# Mutating a minibinder against a Drosophila CH-like domain-containing protein

The target is a CH-like domain-containing protein from Drosophila.

Target sequence: MPKATKKTSLTSLEQYELNQWLQEHNINPTTIRRTFTDVMPLARLLSRYYPELIDVNYYPPRNSVQSKLANWKLFKERVLNKVGVRLTRDEMGRVARCVPGSVDLLLFSVMIARCQNANSD

Starting binder sequence: MKKIEKLRIYMENFEELQKQAQKLIEKHKKSFEKNGGKLTKDEEEEFRIILAIAQRAFERLKRVLQ

Co-folded model of the target and the binder:
Amino acid sequence: MPKATKKTSLTSLEQYELNQWLQEHNINPTTIRRTFTDVMPLARLLSRYYPELIDVNYYPPRNSVQSKLANWKLFKERVLNKVGVRLTRDEMGRVARCVPGSVDLLLFSVMIARCQNANSD
Amino acid sequence: MKKIEKLRIYMENFEELQKQAQKLIEKHKKSFEKNGGKLTKDEEEEFRIILAIAQRAFERLKRVLQ
Repeated sequence: MPKATKKTSLTSLEQYELNQWLQEHNINPTTIRRTFTDVMPLARLLSRYYPELIDVNYYPPRNSVQSKLANWKLFKERVLNKVGVRLTRDEMGRVARCVPGSVDLLLFSVMIARCQNANSD
Repeated sequence: MKKIEKLRIYMENFEELQKQAQKLIEKHKKSFEKNGGKLTKDEEEEFRIILAIAQRAFERLKRVLQ
């Protein structure tokens, strides 16, 4: 379900839970596809949990897929690897190119990592 | 009115979680039998995801009943 075996979409229940989690963070689930092709909205979301790790100004929105990928690579190295969110090169490319479902899968993995981190302190 | 509809939806989600857990057990049945009933790390993570969703669903239910 969650990794290496080519998960390509969320189940209805997983999508429901993601939508609830986004709403808890004042994010409209219908707007995530375009806005989360850049790092900054995710960095802003996670900065409330990891303020010492994240400076959102490091990740300004960019106009090209290539520039977006540079930001995602930097964000992975500085943040995602440290908080337990796996993001492969292929997944990163799909997010930056706005491939349908790619942002949903990423944000779901972020939600799960947050739930697991909160349980362990 | 709206509270009772929320409760119905939340209970349906718990039923779906149970079904997903059963499917996961069947999916890994051969691996369980081969490993003496031990889960691999990947299999454990799949169940931890179900647990995370269940915890969120439970907290949602608690808030409606407050």

All structures and effects on binding described here come from a computational model, not from measurements at the bench.

## Isoleucine in place of Ala52

Ala52, on the binder's second helix, only grazes the target's Ile112 and Cys115. How does isoleucine in its place affect affinity?

Prediction: Affinity increases.

Ile52 rests against both residues and also reaches the target's Gln116. The larger nonpolar side chain probably fills space that alanine leaves empty, although the binder's Arg56 loses contact with the target's Met111 and Cys115. This mutant becomes the parent, the design on which further mutations are made.

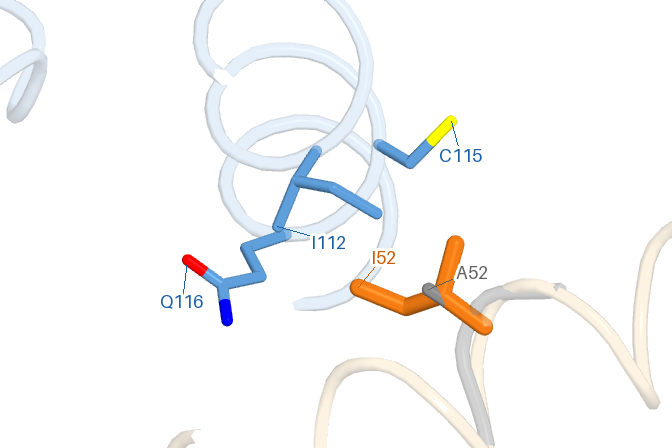
Isoleucine (orange) in place of the binder's Ala52 (gray), with the target's Ile112, Cys115 and Gln116 in blue. These views use one predicted model apiece and draw its polar contacts as dashes; a bond that most other predictions lack is treated as absent in the text.

## Isoleucine in place of Asn13, lysine in place of Ala57

On the binder's first helix, Asn13 lies against the target's Leu13 and Tyr16. On the second, Ala57 just brushes the target's Glu17. Do isoleucine at 13 and lysine at 57 compromise binding?

Prediction: Yes, binding is compromised.

Lys57 forms a salt bridge with the target's Glu17 and touches its Leu13, but Ile13 makes no lasting contact. The loss at 13 may outweigh the new charge pair, though the two effects cannot be separated. The parent stays.

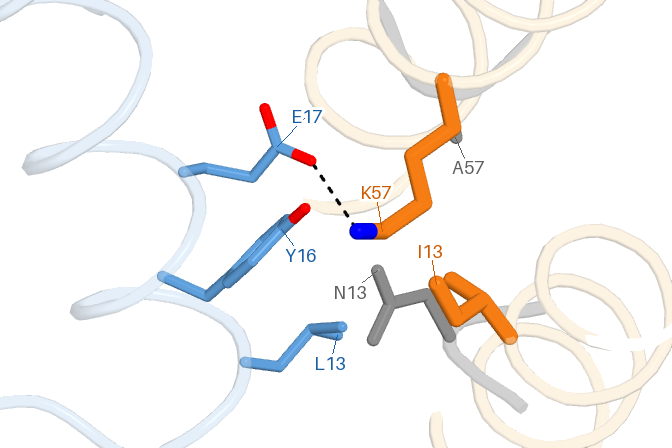
Isoleucine in place of Asn13 and lysine in place of Ala57, with the target's Leu13, Tyr16 and Glu17.

## Tyrosine in place of Leu17

The binder's Leu17, on the first helix, sits against the target's Leu13. What affinity change is expected with tyrosine here?

Prediction: A decrease.

Tyr17 keeps that contact and adds a hydrogen bond to the target's Glu17, but the binder's Ile53 comes away from Leu13. The new bond may not repay the lost nonpolar packing, and the mutation is dropped.

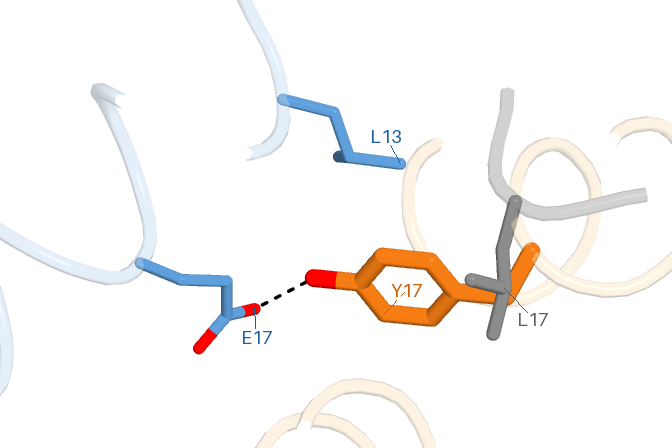
Tyrosine in place of Leu17, with the target's Leu13 and Glu17.

## Asparagine in place of Ile53

Ile53, on the binder's second helix, nestles among the target's Leu13, Glu17 and Phe108. What does asparagine in its place do to affinity?

Prediction: Affinity decreases sharply.

The model can no longer place the binder on the target with confidence. A polar amide is presumably a poor partner for leucine and phenylalanine, which offer no side-chain hydrogen bonds. The parent keeps Ile53.

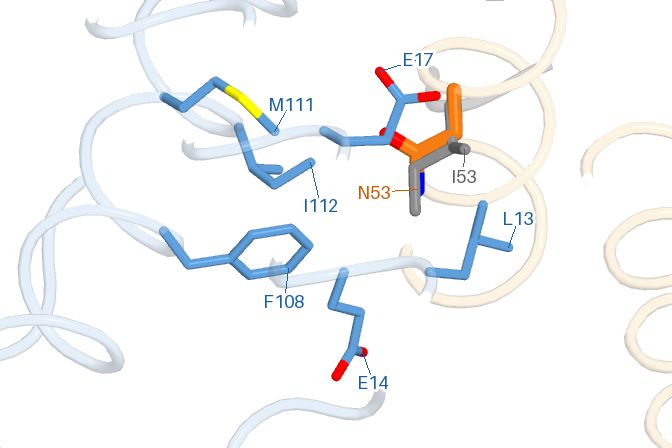
Asparagine in place of Ile53, with target residues including Leu13, Glu17 and Phe108.

## Serine in place of Asn13, asparagine in place of Gln55

The binder's Asn13 touches the target's Leu13 and Tyr16, while Gln55, on its second helix, hydrogen-bonds to the target's Asn119. Does shortening them to serine and asparagine, respectively, compromise binding?

Prediction: Yes, binding weakens.

Ser13 hardly reaches the old partners, and Asn55 has no stable contact. Reduced reach is a plausible cause, but this mutant alone cannot say which position matters. Neither mutation is kept.

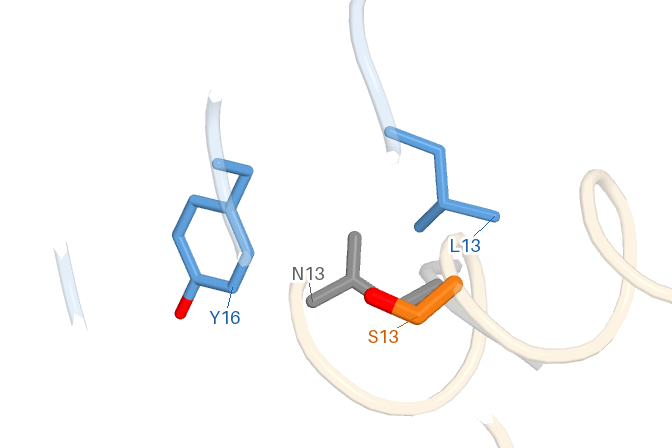
Serine in place of Asn13, with the target's Leu13 and Tyr16.

## Glutamate in place of Ile9, phenylalanine in place of Asn13

On the binder's first helix, Ile9 skims the target's Tyr16, and Asn13 meets the target's Leu13 and Tyr16. What affinity change is expected with glutamate at 9 and phenylalanine at 13?

Prediction: An increase.

Glu9 leans on Tyr16 and hydrogen-bonds to it, while Phe13 covers Leu13 and Tyr16. The binder's Arg56 and Arg60 also gain packing against the target's Glu17 and Gln20, respectively. An aromatic ring likely suits the leucine and tyrosine surface, and a carboxylate can pair with a tyrosine hydroxyl, so either mutation could be responsible. Both enter the new parent.

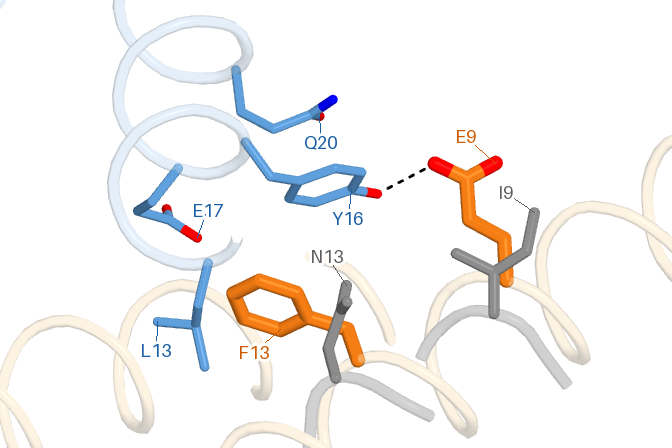
Glutamate in place of Ile9 and phenylalanine in place of Asn13, with the target's Leu13, Tyr16, Glu17 and Gln20.

## Asparagine in place of Glu12

Glu12, on the binder's first helix, has no regular partner on the target. How does asparagine here affect affinity?

Prediction: There is no discernible effect.

Asn12 also stays clear of the target, which probably explains the tolerance. The binder's Glu16 slips off the target's Leu13 at no apparent cost. The parent is unchanged.

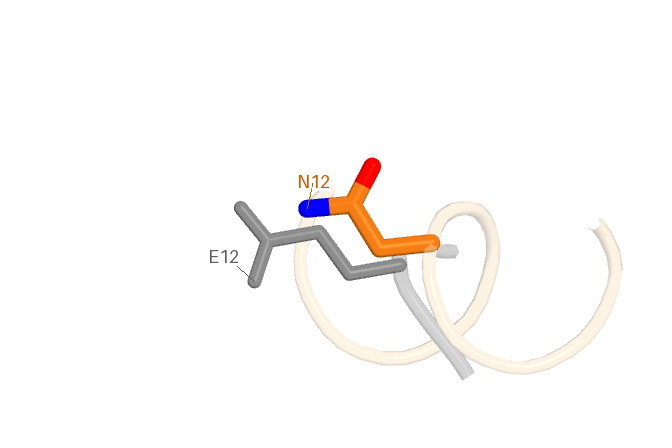
Asparagine in place of Glu12, with no target residue near enough to show.

## Glutamine in place of Arg48

Arg48, on the binder's second helix, makes only glancing contact with the target's Gln116. Does glutamine in its place compromise binding?

Prediction: No, binding is intact.

Gln48 is just as peripheral. A salt bridge appears between the binder's Glu45 and the target's Arg86, but brings no clear benefit, so Arg48 stays.

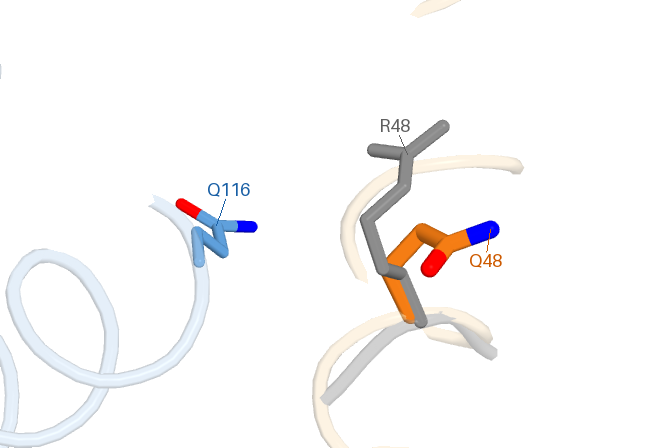
Glutamine in place of Arg48, with the target's Gln116.

## Serine in place of Asp42

Asp42, early in the binder's second helix, makes no sustained contact with the target. What affinity change is expected for the serine mutant?

Prediction: None to speak of.

Ser42 finds no partner either, suggesting that this position contributes little to the interface. The mutation is not carried forward.

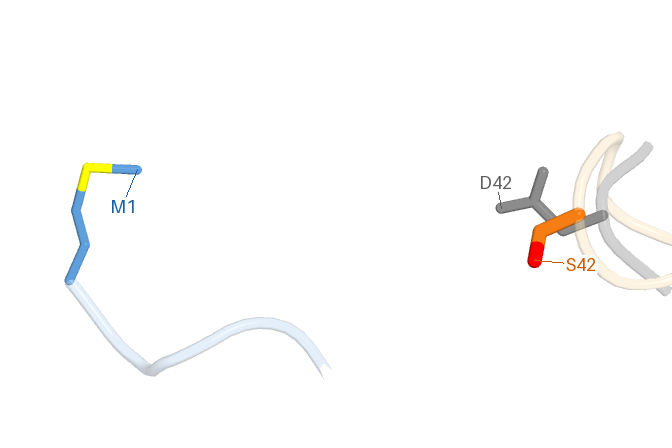
Serine in place of Asp42, with the target's Met1.

## Leucine in place of Arg48, lysine in place of Arg56

The binder's Arg48 grazes the target's Gln116. Further along the same helix, Arg56 lies against the target's Glu17 and Trp21 and forms salt bridges with its Glu17 and Glu24. How do leucine at 48 and lysine at 56 affect affinity?

Prediction: Affinity falls steeply.

Leu48 remains marginal. Lys56 touches the target's Glu17, Trp21, Met111 and Cys115 but makes neither salt bridge, and the binder's Ile53 loses the target's Leu13. New contacts from the binder's Glu45 and Arg60 to the target's Arg86 and Tyr16, respectively, do not compensate. The missing bridges are a likely cause, though a double mutant cannot prove it. Both arginines stay.

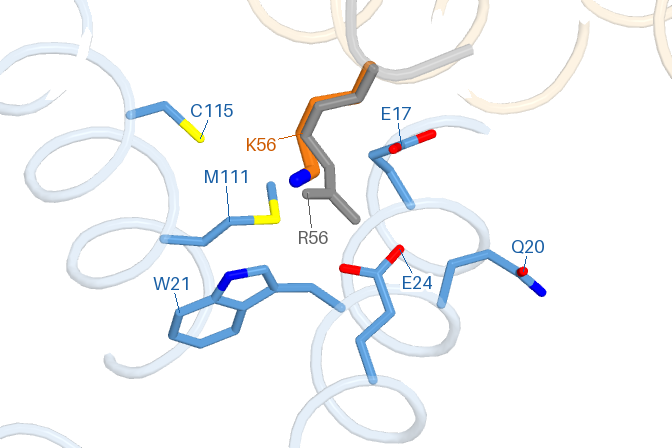
Lysine in place of Arg56, with target residues including Glu17, Trp21 and Glu24.

## Asparagine in place of Arg63

Arg63, near the end of the binder's second helix, scarcely reaches the target's Glu24. Does asparagine here compromise binding?

Prediction: No, binding is about the same.

Asn63 has no persistent contact, and the original one was probably too slight to matter. The parent stands.

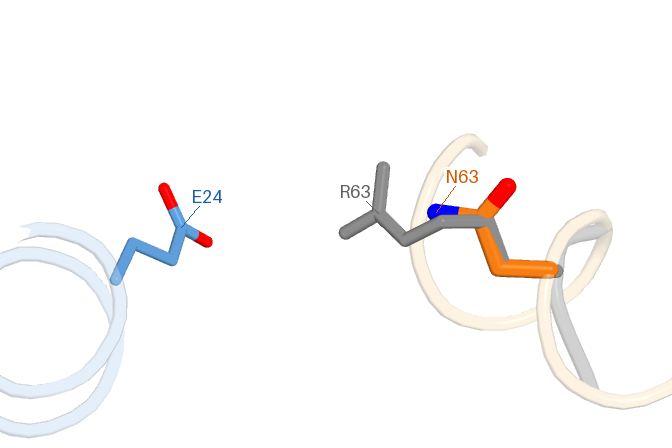
Asparagine in place of Arg63, with the target's Glu24.

## Glutamate in place of Gln55

The binder's Gln55 hydrogen-bonds to the target's Asn119. What affinity change is expected with glutamate, similar in shape but negatively charged?

Prediction: Essentially none.

Glu55 only brushes Asn119. The lost hydrogen bond seems to be worth little, perhaps because water can replace it. The parent retains Gln55.

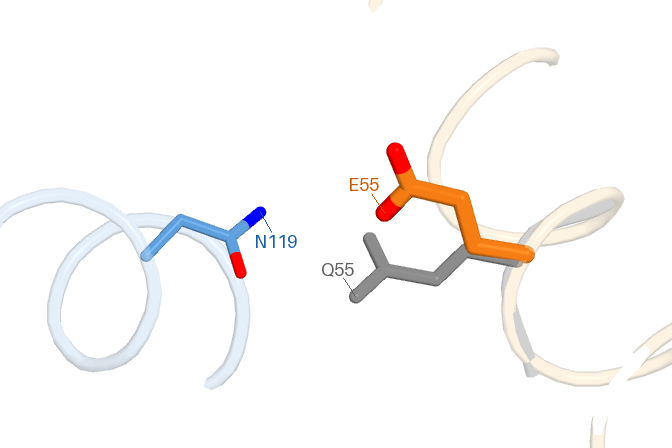
Glutamate in place of Gln55, with the target's Asn119.

## Tyrosine in place of Arg60

Arg60, on the binder's second helix, forms a salt bridge with the target's Glu17 and rests on the target's Gln20. What effect does tyrosine here have on affinity?

Prediction: Affinity decreases greatly.

Tyr60 still meets the target's Gln20 and hydrogen-bonds to its Glu24, but the salt bridge is gone. So is the hydrogen bond from the binder's Glu9 to the target's Tyr16, and extra packing by the binder's Phe13 and Arg48 offers no rescue. This acidic patch appears to favor a positive charge, and Arg60 is kept.

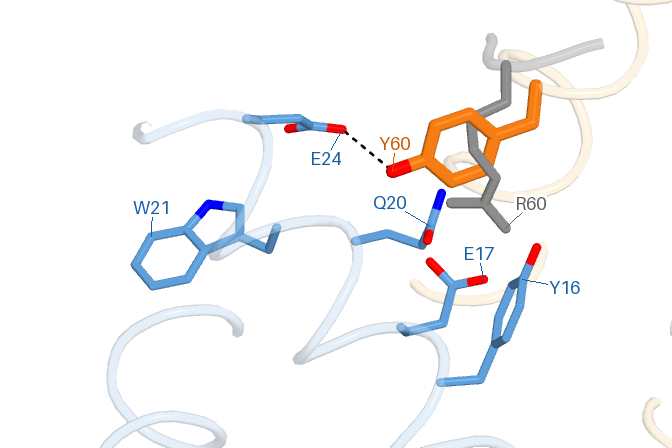
Tyrosine in place of Arg60, with target residues including Glu17, Gln20 and Glu24.

## Tryptophan in place of Leu17, glutamine in place of Glu45

The binder's Leu17 touches the target's Leu13, and Glu45, on its second helix, hydrogen-bonds to the target's Gln116. Do tryptophan at 17 and glutamine at 45 compromise binding?

Prediction: No, binding holds steady.

Each new residue preserves the old contact, which may be why little changes, although the binder's Gln55 loses its bond to the target's Asn119. Tolerance of tryptophan hints that bulk alone does not explain tyrosine's result at 17. Neither mutation is adopted.

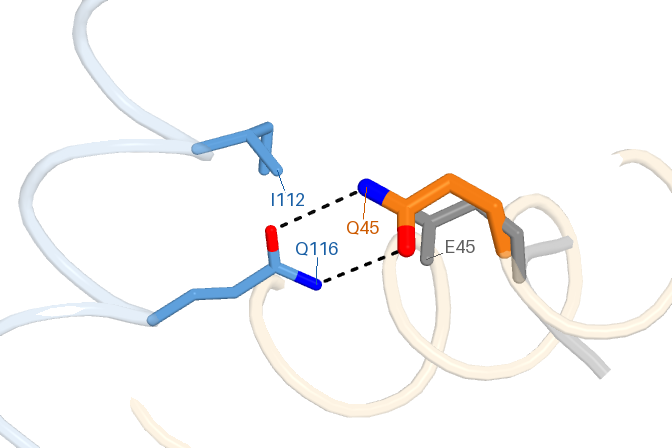
Glutamine in place of Glu45, with the target's Ile112 and Gln116.

## Lysine in place of Arg56

The parent's Arg56 bridges the target's Glu17 and Glu24 while lying against its Trp21. What affinity change is expected when lysine here is the only mutation?

Prediction: A decrease.

Lys56 again touches the target's Glu17, Trp21, Met111 and Cys115 without salt bridges, and the binder's Ile53 again leaves the target's Leu13. Charge alone seems insufficient: arginine's broad guanidinium group can probably span the glutamates where lysine's amine cannot. The steeper fall in the double mutant suggests that Leu48 adds harm there. Arg56 stays.

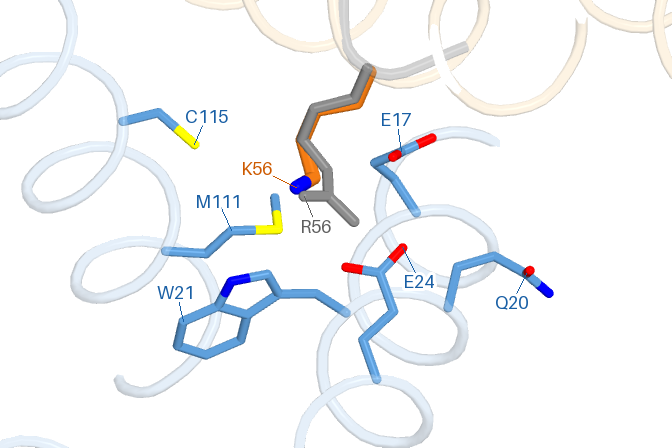
Lysine in place of Arg56, with target residues including Glu17, Trp21, Glu24, Met111 and Cys115.

## Asparagine in place of Gln55

The parent's Gln55 is hydrogen-bonded to the target's Asn119. How does the shorter asparagine, on its own, affect affinity?

Prediction: It has no noticeable effect.

Asn55 loses steady contact, so the bond again looks dispensable. This points to Ser13 as the likelier problem in the earlier pairing, though that mutant has a different parent. Nothing is carried forward.

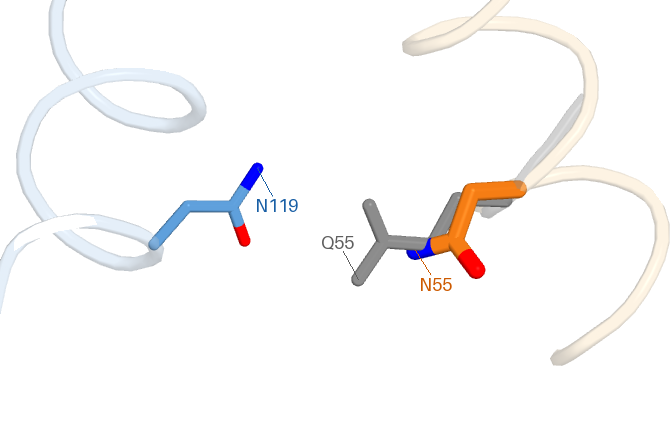
Asparagine in place of Gln55, with the target's Asn119.

## Tryptophan in place of Glu16

Glu16, on the binder's first helix, leans on the target's Leu13. Does tryptophan in its place compromise binding?

Prediction: Yes, severely.

No reliable arrangement of the complex emerges, so there are no new contacts to interpret. Since the Asn12 mutant loses Glu16's contact harmlessly, crowding by the large indole ring is a more plausible cause than the lost contact. The parent keeps Glu16.

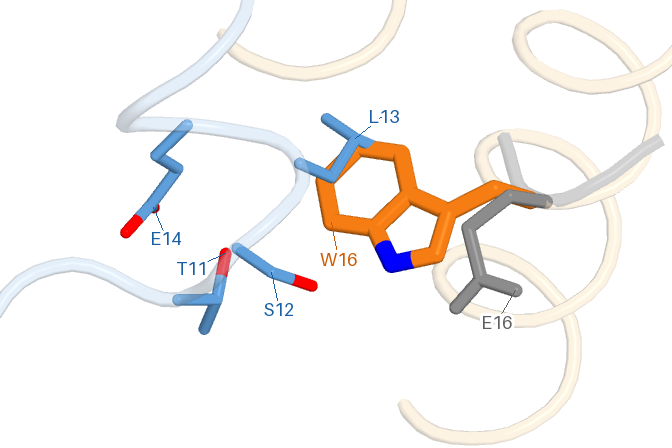
Tryptophan in place of Glu16, overlaid on the parent's pose, with the target's Thr11, Ser12, Leu13 and Glu14.

## Tryptophan in place of Gln20

The binder's own Gln20, a turn further along the first helix, also touches the target's Leu13. What affinity change is expected with tryptophan here?

Prediction: None of note.

Trp20 lies against the target's Leu13 and Glu14, while the binder's Glu16 lets go of Leu13. There seems to be room for the ring but no net reward, and the parent remains.

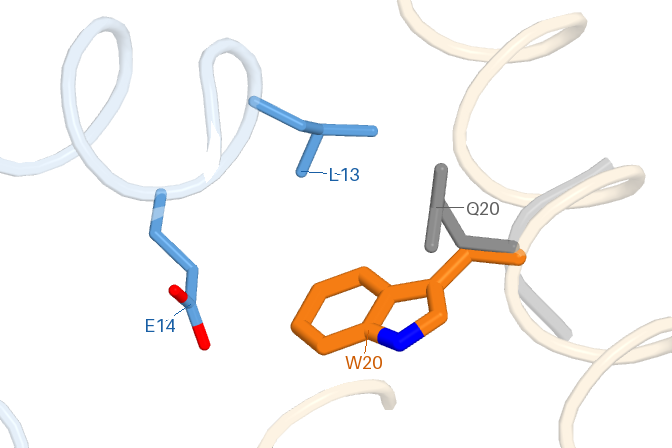
Tryptophan in place of the binder's Gln20, with the target's Leu13 and Glu14.

## Valine in place of Leu17

The parent's Leu17 rests against the target's Leu13. How does the smaller valine affect affinity?

Prediction: Affinity increases.

Val17 keeps the same partner. The binder's Arg48 settles onto the target's Gln116, and the binder's Glu16 leaves Leu13. These contacts do not clearly explain the gain, though a compact side chain may let the helices seat better. Valine is kept.

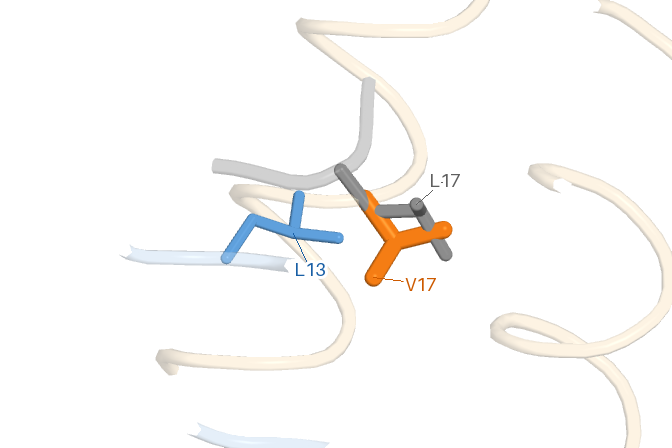
Valine in place of Leu17, with the target's Leu13.

## The design with Glu9, Phe13, Val17 and Ile52

This last mutant is the best design overall. It carries glutamate in place of Ile9, phenylalanine in place of Asn13, valine in place of Leu17 and isoleucine in place of Ala52. Its interface is modelled with confidence, and it is predicted to bind far better than the starting design.

Final sequence: MKKIEKLREYMEFFEEVQKQAQKLIEKHKKSFEKNGGKLTKDEEEEFRIILIIAQRAFERLKRVLQ

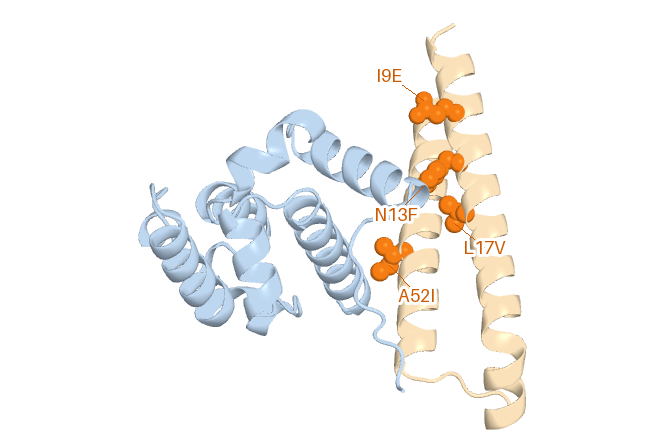
The final complex, with the target pale blue, the binder pale orange and the mutated side chains as orange spheres.

## What this target wants from a binder

On the binder's second helix, the predictions favor nonpolar side chains at 49, 52 and 53, where isoleucines together cover the target's Leu13, Phe108, Ile112 and Cys115. Beside them, they favor arginine at 56, facing the target's Glu17 and Glu24, and at 60, facing Glu17. On the first helix, they favor glutamate at 9 together with phenylalanine at 13, around the target's Tyr16, and a compact valine at 17 against its Leu13.

The predictions argue against polar asparagine at binder position 53, lysine at 56, tyrosine at 17 or 60, and tryptophan at 16. Positions 12, 20, 42, 48, 55 and 63 tolerate the single mutations tried without benefiting. An added hydrogen bond or salt bridge is no guarantee of a modelled gain: the favored designs improve the fit while preserving the nonpolar core and the arginine salt bridges.